The target, a nuclear transport factor 2 family protein from Gammaproteobacteria: MSKELELAKYYFDLSNTSDFTAIATLFDEKSTFCTRNLDYFIGVKNIMSMQKAHHGSYQKLHWEVTTVEEVKSGVIRFEFDFSGLNKVNELIQFSGIEYVVIRDGIIRHIDIRSA

The starting binder, an antibody Fv: VH: QVQLQQSGPGLVKPSGTLSLTCAVSGASVSDYSYFSWVRQSPGRGLEWIGGILTTGNTVYSPSLKSRVTMSVDQPKNQFSLHLTSVTAADTAVYYCARLRPGFDYWGQGTLVTVSS VL: DIQLTQSPSSLSVSVGDRVTITCRASQASIGALAWYQQKPGKAPKLLLYAADTLGSGVPSRFSGSGSGTDFTLTISSLQPEDFATYYCQHHYDVYFFGGGTKVEIK

Computed backbone of the complex, before any changes:
């Protein structure tokens, strides 16, 4: 297993526990994040703020990884099923594809699409 | 199995620098692991100091950020803590620990006393 | 900054008792809370993370629950090796620990 694949899997594990102190160490000021709604964020401060707001809108959430593959060196493709119970007790579910691009031990870009 | 072995001096003079090292076995510091230092004192209990990803990226407790530095020595499979300008308030047992969600492995602890 | 308040600060109990320890956070979280056990002279030991997920090798008599601001650690039937101090720890943002709950033999 490549170090990049290992780091990408670790990111998902941390995301599933909402450990933003540790997640922040995986990004830097040049990292970018494009959500499935095509919202685009630059820099670890902005990415963490967006991720905290997203996770904070739920009582419970989970990304169930169904497929993971390093499709090119440092480019990891995840397929996942998301489920989340929001604060008004509505169940939110969707499936997605997430690319995690890693260079030099830093997540350079995350790109999420609806499946 | 992962094991964390601490080393470093247990006595530091006021205004000096506290320096501790944590040697990792059963895993490599180059395998993208997250490590932290946590200290414990009777007056303040358990206090997280900071963490380092093995790539060198760090995050520090806001209350200690101005005085703390952490580093990784990949050839020695070690990571280190430096805390500057120490006072009696920094007297504590210092632990290194690995995060894997949750701090699942801890060093044995090092009592560091700040005293003249 | 998040403050964690554990209750009670100590309790005296007997082997076989059901023990409940609470941790209240000053800000709501989605269950980003861990529990640790510590015996004198030893490092803390992970019991649970993410409010209710057992750490590796932790006996099933330990369980956790809670969301938002109120979290509970339960020991269903206390064993002799469970006399220790228990700490909660928030892991959503900067890591903060509770003040501890000492579980003592009656």
């Amino acid at each position: 297993m490549s170090k990049e694949l290992e780091l990408a899997k670790y990111y998902f594990d941390l995301s599933n526990t909402s450990d933003f102190t540790a997640i922040a160490t995986l990004f830097d000021e040049k990292s970018t994040f494009c959500t499935r709604n095509l919202d685009y964020f630059i820099g670890v401060k902005n990415i963490m703020s967006m991720q905290k707001a997203h996770h904070g809108s739920y009582q419970k959430l989970h990304w169930e990884v169904t497929t993971v593959e390093e499709v090119k060196s440092g480019v990891i493709r995840f397929e996942f099923d998301f489920s989340g119970l929001n604060k008004v007790n509505e169940l939110i579910q969707f499936s997605g594809i997430e690319y995690v691009v890693i260079r030099d031990g830093i997540i350079r870009h995350i790109d999420i699409r609806s499946a | 199995q992962v094991q964390l072995q601490q080393s470093g001096p247990g006595l530091v003079k006021p205004s000096g620098t506290l320096s501790l090292t944590c040697a990792v076995s059963g895993a490599s510091v180059s395998d993208y692991s997250y490590f932290s230092w946590v200290r414990q004192s009777p007056g303040r209990g358990l206090e997280w100091i900071g963490g380092i990803l093995t790539t060198g990226n760090t995050v520090y407790s806001p209350s200690l950020k101005s005085r703390v530095t952490m580093s990784v020595d990949q050839p020695k499979n070690q990571f280190s803590l430096h805390l500057t300008s120490v006072t009696a308030a920094d007297t504590a047992v210092y632990y290194c620990a690995r995060l894997r969600p949750g701090f699942d492995y801890w060093g044995q602890g090092t009592l560091v006393t700040v005293s003249s | 900054d998040i403050q964690l308040t554990q209750s009670p600060s100590s309790l005296s109990v007997s082997v076989g008792d059901r023990v409940t320890i609470t941790c209240r956070a000053s800000q709501a979280s989605i269950g980003a809370l861990a529990w640790y056990q510590q015996k004198p002279g030893k490092a803390p030991k992970l019991l649970l993370y993410a409010a209710d997920t057992l750490g590796s090798g932790v006996p099933s008599r330990f369980s956790g629950s809670g969301s938002g601001t109120d979290f509970t650690l339960t020991i269903s039937s206390l064993q002799p090796e469970d006399f220790a101090t228990y700490y909660c720890q928030h892991h959503y943002d900067v890591y903060f620990f509770g003040g501890g709950t000492k579980v003592e033999i009656k």

The site is mostly helix and loop. It takes in the target's first helix from Lys3 to Thr17, the stretch from Ser18 to Phe27, residues between Lys52 and Leu61, and Asp104 to Ile106. Numbering runs sequentially along each chain, with no antibody scheme. Every structure here is modelled, and every verdict on binding is a prediction drawn from the modelled interface, not a measurement. Each design is compared with the template, the best binder so far.

Heavy-chain Arg100, in CDR-H3, has no steady contact with the target. Would R100Y make the binder better? Probably not; it looks far worse. The tyrosine packs on the target's Tyr10 and Asp13 and hydrogen-bonds to Asp13, while heavy-chain Ser30 loses its backbone bond to target Lys3. Arginine's positive charge may suit this acidic neighbourhood even without direct contact.

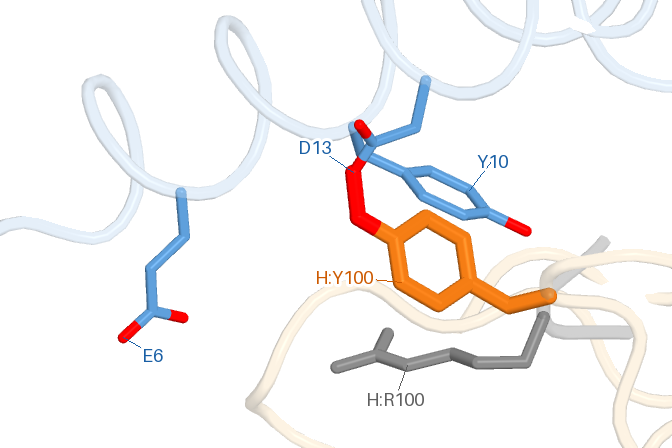
Heavy-chain R100Y beside target Glu6, Tyr10 and Asp13, with the old side chain gray, the new one orange and target residues blue. Each close-up shows one of several predicted models, with close polar atoms joined by dashes; only those that persist from model to model count as bonds in the text.

Light-chain Tyr95, in CDR-L3, hydrogen-bonds to target Asp19 and packs on it and Thr21. Does Y95E favour or disfavour binding? It is predicted to disfavour it. Glutamate still touches Thr21 but puts a negative charge near Asp19. Losing the tyrosine's hydrogen bond and packing at Asp19 is the likely cost.

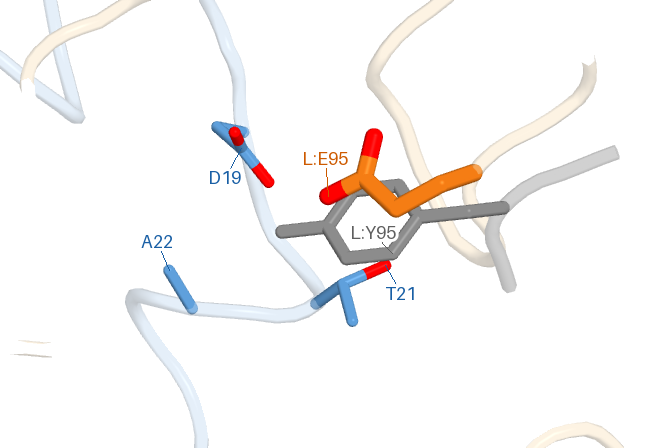
Light-chain Y95E with target Asp19, Thr21 and Ala22.

Light-chain Tyr49, a framework residue, rests against target Thr17. Is the binder weaker or stronger with Y49W? Much weaker, by prediction. Tryptophan touches the same threonine and nothing more, while heavy-chain Pro101 and Ser30 lose contact with target Asp13 and Lys3, respectively. The larger ring may disturb the neighbouring heavy chain.

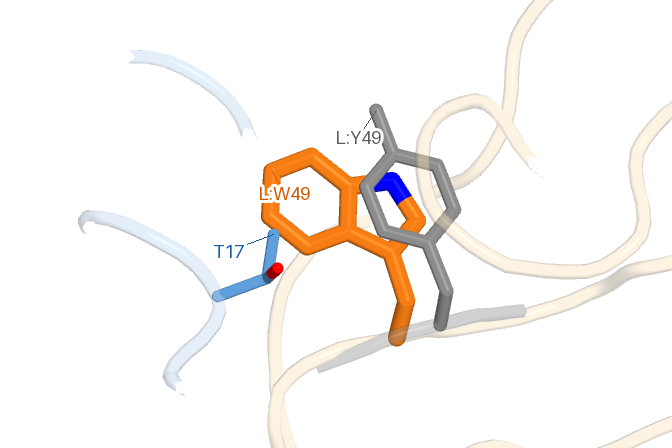
Light-chain Y49W with target Thr17.

Light-chain Asp93, in CDR-L3, forms a salt bridge with target Lys52 and a backbone hydrogen bond to Thr21. What happens to binding with D93N? It probably deteriorates sharply. Asparagine keeps the backbone bond, but the salt bridge becomes an ordinary hydrogen bond. Since the two side chains are nearly the same shape, the negative charge appears to be what matters.

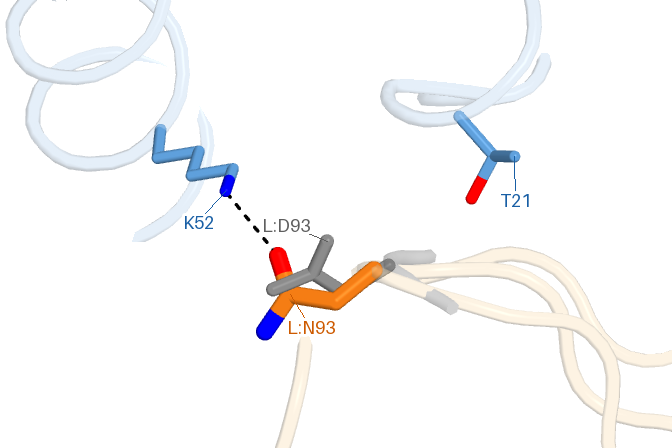
Light-chain D93N with target Thr21 and Lys52.

Heavy-chain Tyr32, in CDR-H1, lies against target Lys3, Leu7 and Gly105. How does Y32S change affinity? It probably lowers it. Serine instead contacts Glu6, Leu7 and Tyr10 and hydrogen-bonds to the Leu7 backbone. It seems too small to replace a ring that spans the gap from the first helix to the Gly105 loop.

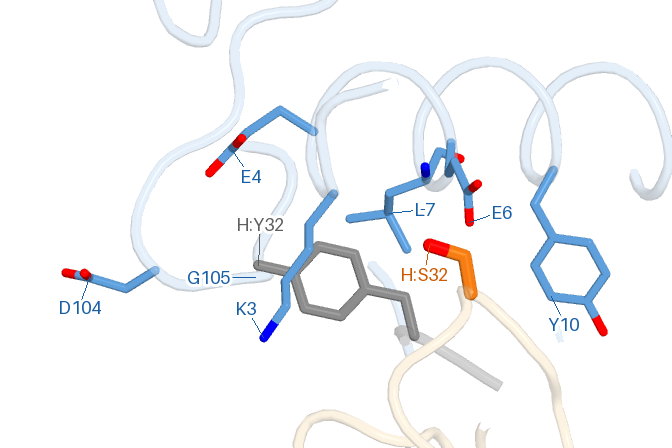
Heavy-chain Y32S with nearby target residues, including Lys3, Glu6, Leu7, Tyr10 and Gly105.

Light-chain Tyr92, in CDR-L3, packs on target Ser18 and Phe20, pairs backbones with Phe20 and hydrogen-bonds to the Lys52 backbone. Should I prioritize Y92W? There is no particular reason to; predicted binding is about the same. Tryptophan keeps the Ser18 and Phe20 contacts and trades the Lys52 hydrogen bond for packing on Lys52 and His55. The exchange seems even, and the template keeps tyrosine.

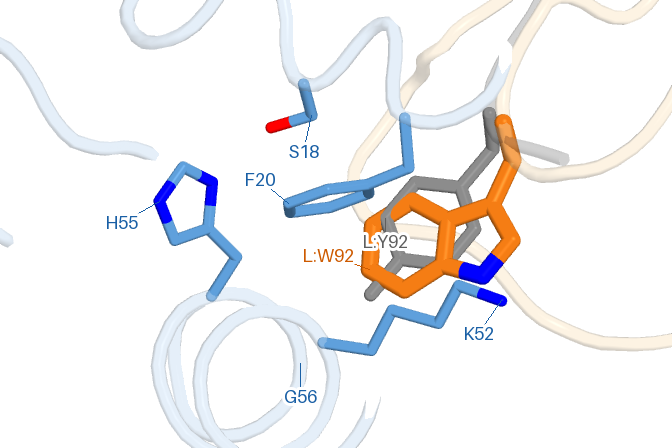
Light-chain Y92W with target Ser18, Phe20, Lys52, His55 and Gly56.

Heavy-chain Leu99, in CDR-H3, engages the target only through a backbone hydrogen bond to Tyr10. Would L99Y improve the binder? Probably not; it looks worse. Tyrosine keeps that bond and both packs on and hydrogen-bonds to target Asp19. However, heavy-chain Ser30, Tyr32 and Pro101 each lose a contact, suggesting that the ring fits at its neighbours' expense.

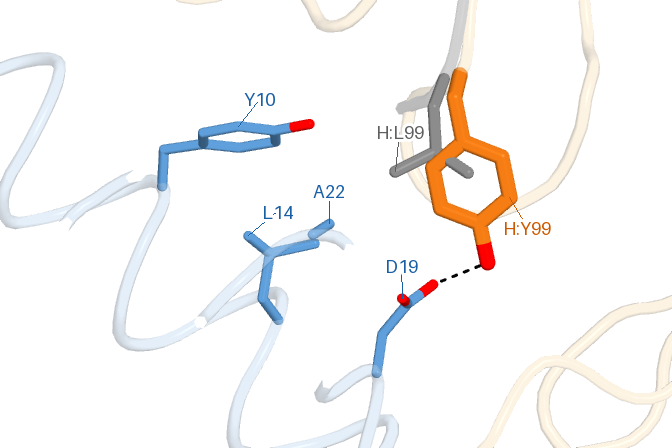
Heavy-chain L99Y with target Tyr10, Leu14, Asp19 and Ala22.

With heavy-chain Leu99 still in the template, bonded to target Tyr10, does L99R help or hinder binding? It is predicted to hinder it greatly. Arginine retains the backbone bond and forms a salt bridge with target Asp19, but heavy-chain Ser30, Thr55 and Pro101 lose contacts. A long, charged side chain may fit this space too poorly for the bridge to compensate.

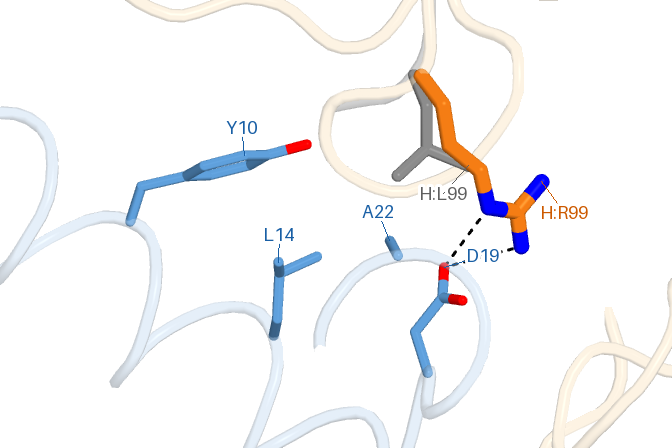
Heavy-chain L99R with target Tyr10, Leu14, Asp19 and Ala22.

Heavy-chain Leu53, in CDR-H2, sits against target Thr25 and Leu26. Is binding weaker or stronger with L53Y? Stronger, the model predicts. Tyrosine keeps both contacts, extends to Leu7 and Gly105, and hydrogen-bonds to the Gly105 backbone. Heavy-chain Thr55 also gains target Ile106, and heavy-chain Arg100 gains Tyr10. The ring likely fills a largely nonpolar hollow while its hydroxyl finds a polar partner. This design becomes the template.

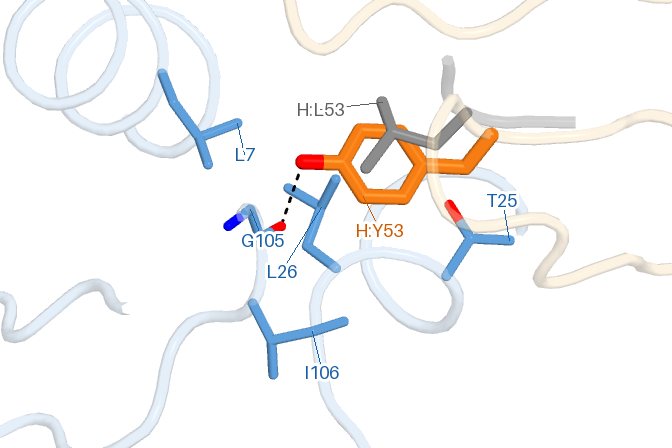
Heavy-chain L53Y with target Leu7, Thr25, Leu26, Gly105 and Ile106.

In this template, light-chain His91 of CDR-L3 hydrogen-bonds to the backbone of target Thr17 and packs on Asp19. What happens to binding with H91S? It probably improves. Serine only grazes Thr17, Ser18 and Asp19, so new contacts do not explain the gain. A smaller side chain may let this target loop settle more comfortably against the light chain. H91S joins L53Y in the template.

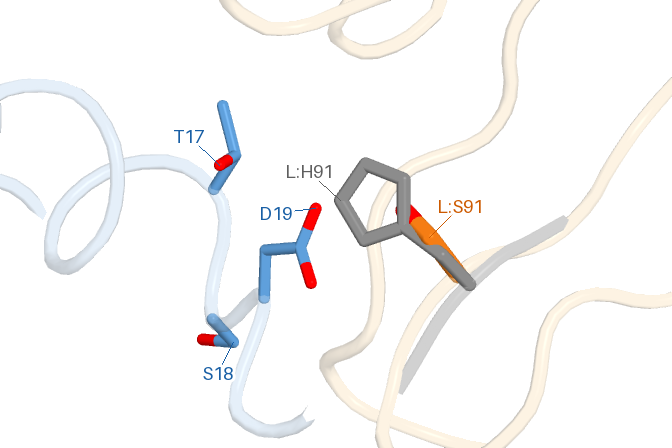
Light-chain H91S with target Thr17, Ser18 and Asp19.

Heavy-chain Asn57, in CDR-H2, hydrogen-bonds to the backbones of target Thr25 and Phe27 and packs on Thr25. How does N57Y affect affinity? It probably lowers it a great deal. Tyrosine keeps only the packing, and heavy-chain Tyr53, Thr55 and Val59 each lose a contact. The bulky ring apparently cannot stand in for a compact amide, and it may unsettle the surrounding loop.

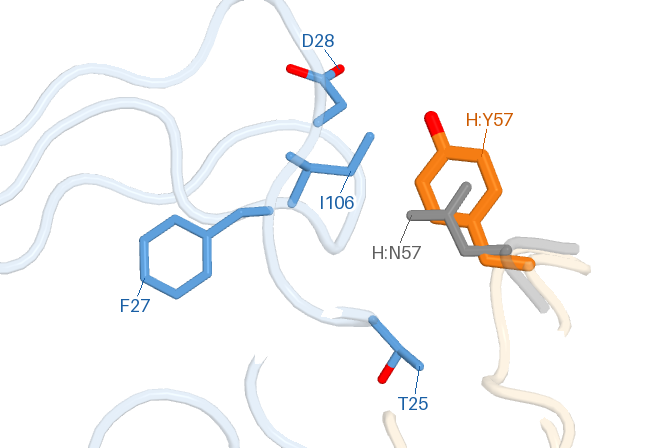
Heavy-chain N57Y with target Thr25, Phe27, Asp28 and Ile106.

Heavy-chain Leu99 keeps its backbone bond to target Tyr10 in the updated template. Should I prioritize L99R on this background? No; predicted binding falls. Arginine again holds that bond and bridges to target Asp19, while heavy-chain Pro101 loses target Thr17. The same salt bridge has now accompanied a loss on both backgrounds, which points to a poor fit for arginine itself.

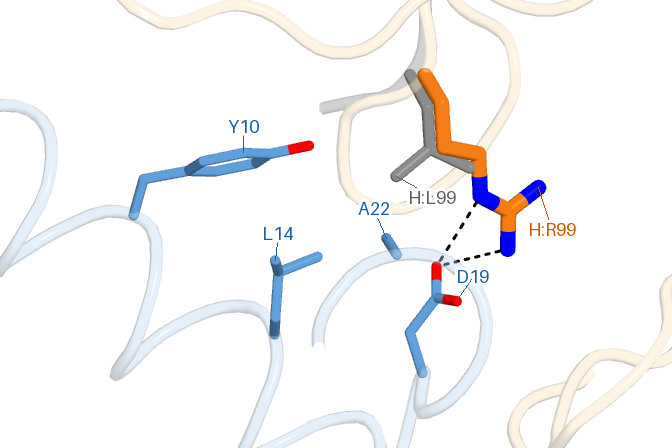
Heavy-chain L99R on the updated template, with target Tyr10, Leu14, Asp19 and Ala22.

Light-chain Ser91 makes only glancing contact with target Thr17, Ser18 and Asp19. Would S91K make a better binder? Probably not; it looks much worse. Lysine packs on Asp19 and forms a salt bridge with it. Both histidine and lysine touch the target more than serine does and fare worse, so space here is probably tight.

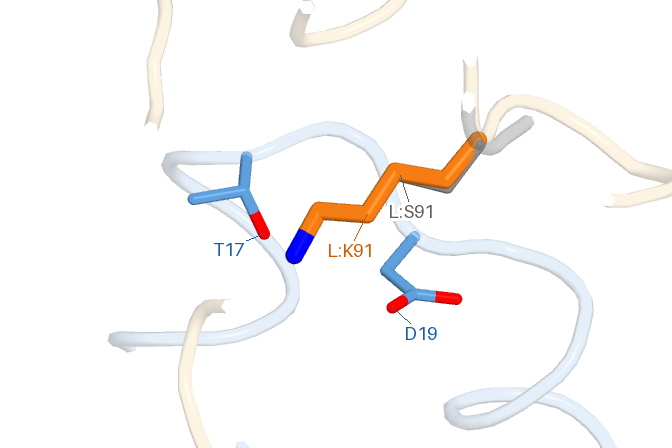
Light-chain S91K with target Thr17 and Asp19.

Does L99F, replacing the heavy-chain leucine whose backbone bonds to target Tyr10, favour or disfavour binding? The prediction is that it disfavours it. Phenylalanine preserves the bond and adds packing on target Leu14 and Asp19. It carries neither a charge nor a hydroxyl, so shape, more than polarity, may be the difficulty.

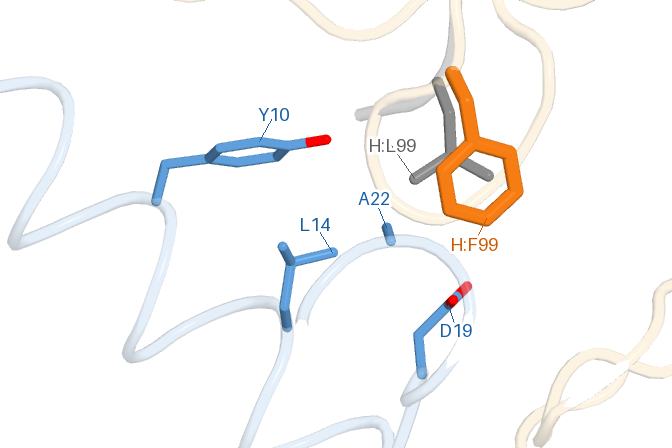
Heavy-chain L99F with target Tyr10, Leu14, Asp19 and Ala22.

Heavy-chain Ser30, in CDR-H1, hydrogen-bonds through its backbone to target Lys3. Is the binder weaker or stronger with S30A? Neither, as modelled. Alanine makes the same backbone bond, so the serine hydroxyl seems dispensable. The template retains serine.

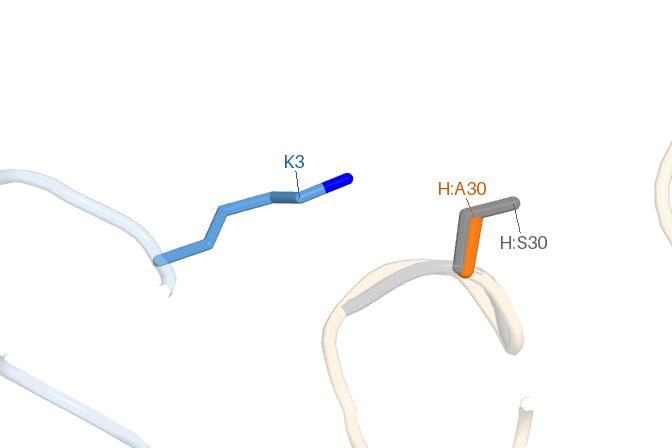
Heavy-chain S30A with target Lys3.

What happens to binding when heavy-chain Leu99, with its backbone bond to target Tyr10, takes the mutation L99I? It probably deteriorates. Isoleucine makes the same bond and nothing else changes at the interface, so the contacts offer no explanation. Because even this isomer does worse, leucine's particular shape may support the CDR-H3 loop.

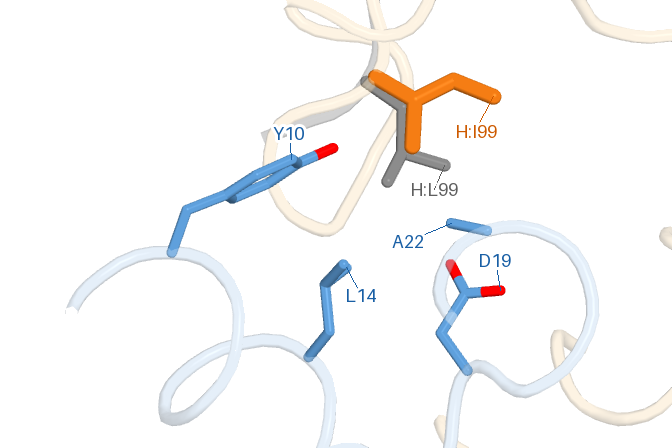
Heavy-chain L99I with target Tyr10, Leu14, Asp19 and Ala22.

Heavy-chain Asn57 still packs on target Thr25 and bonds to the Thr25 and Phe27 backbones. How does N57R change affinity? It probably reduces it. Arginine keeps these interactions and also touches target Asp28, so the loss is not evident from contacts. Keeping the hydrogen bonds may be why it suffers less than tyrosine, while short asparagine presumably makes them with less flexibility to give up.

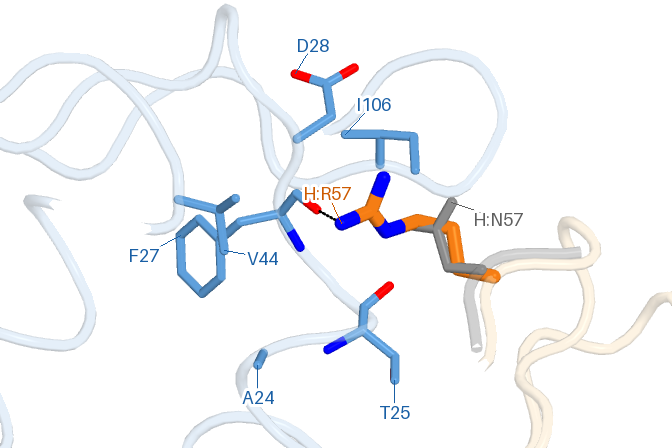
Heavy-chain N57R with nearby target residues, including Thr25, Phe27, Asp28 and Ile106.

Light-chain Tyr95 packs on target Asp19 and Thr21 and hydrogen-bonds to Asp19. Should I prioritize Y95Q? No; predicted binding falls steeply. Glutamine hydrogen-bonds only to Thr21, and the binder shifts on the target, with heavy-chain Tyr32 losing Lys3 and heavy-chain Tyr34 losing Ala22 and Thr25. Neutral glutamine loses ground, as glutamate does, so the missing tyrosine explains both results better than charge repulsion.

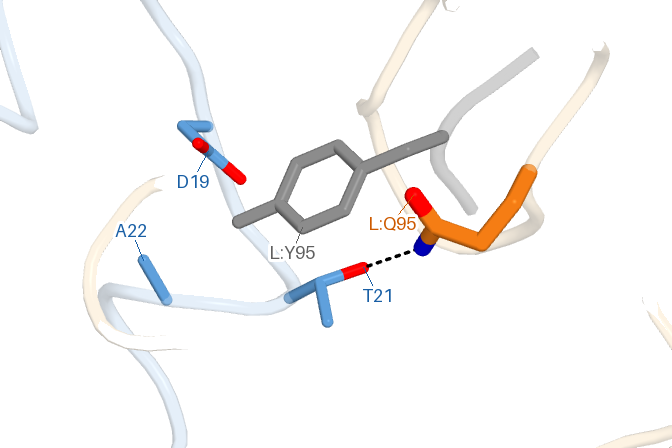
Light-chain Y95Q with target Asp19, Thr21 and Ala22.

The best design overall carries heavy-chain L53Y and light-chain H91S. It has a confidently modelled interface and is predicted to bind better than the starting binder.

Its sequence: VH: QVQLQQSGPGLVKPSGTLSLTCAVSGASVSDYSYFSWVRQSPGRGLEWIGGIYTTGNTVYSPSLKSRVTMSVDQPKNQFSLHLTSVTAADTAVYYCARLRPGFDYWGQGTLVTVSS VL: DIQLTQSPSSLSVSVGDRVTITCRASQASIGALAWYQQKPGKAPKLLLYAADTLGSGVPSRFSGSGSGTDFTLTISSLQPEDFATYYCQHSYDVYFFGGGTKVEIK

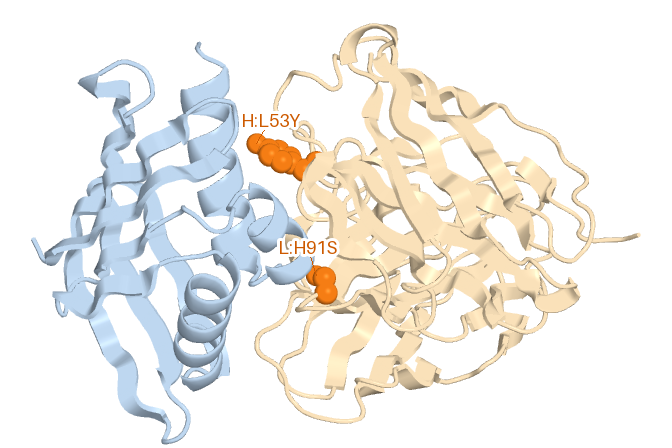
The final complex, with the target pale blue, the binder pale orange and the side chains that differ from the start as orange spheres.

What does this target want from a binder? On the heavy chain, the predictions favour tyrosines at 32 and 53, covering target Leu7 and Gly105, and a compact asparagine at 57 to bond with the Thr25 and Phe27 backbones. They prefer leucine at 99 to every alternative tried, and arginine to tyrosine at 100. Position 30 works through its backbone and accepts serine or alanine.

On the light chain, CDR-L3 holds the target's Ser18 to Thr21 stretch. The predictions favour a small serine at 91, tyrosine or tryptophan at 92, a negative aspartate at 93 facing target Lys52, and tyrosine at 95 against target Asp19.

They disfavour tryptophan at light-chain 49, larger side chains at heavy-chain 57, and reaching for target Asp19 from heavy-chain 99 or light-chain 91. Added contacts there, even salt bridges, come with weaker predicted binding, which suggests that fit matters more than simply touching more of the target.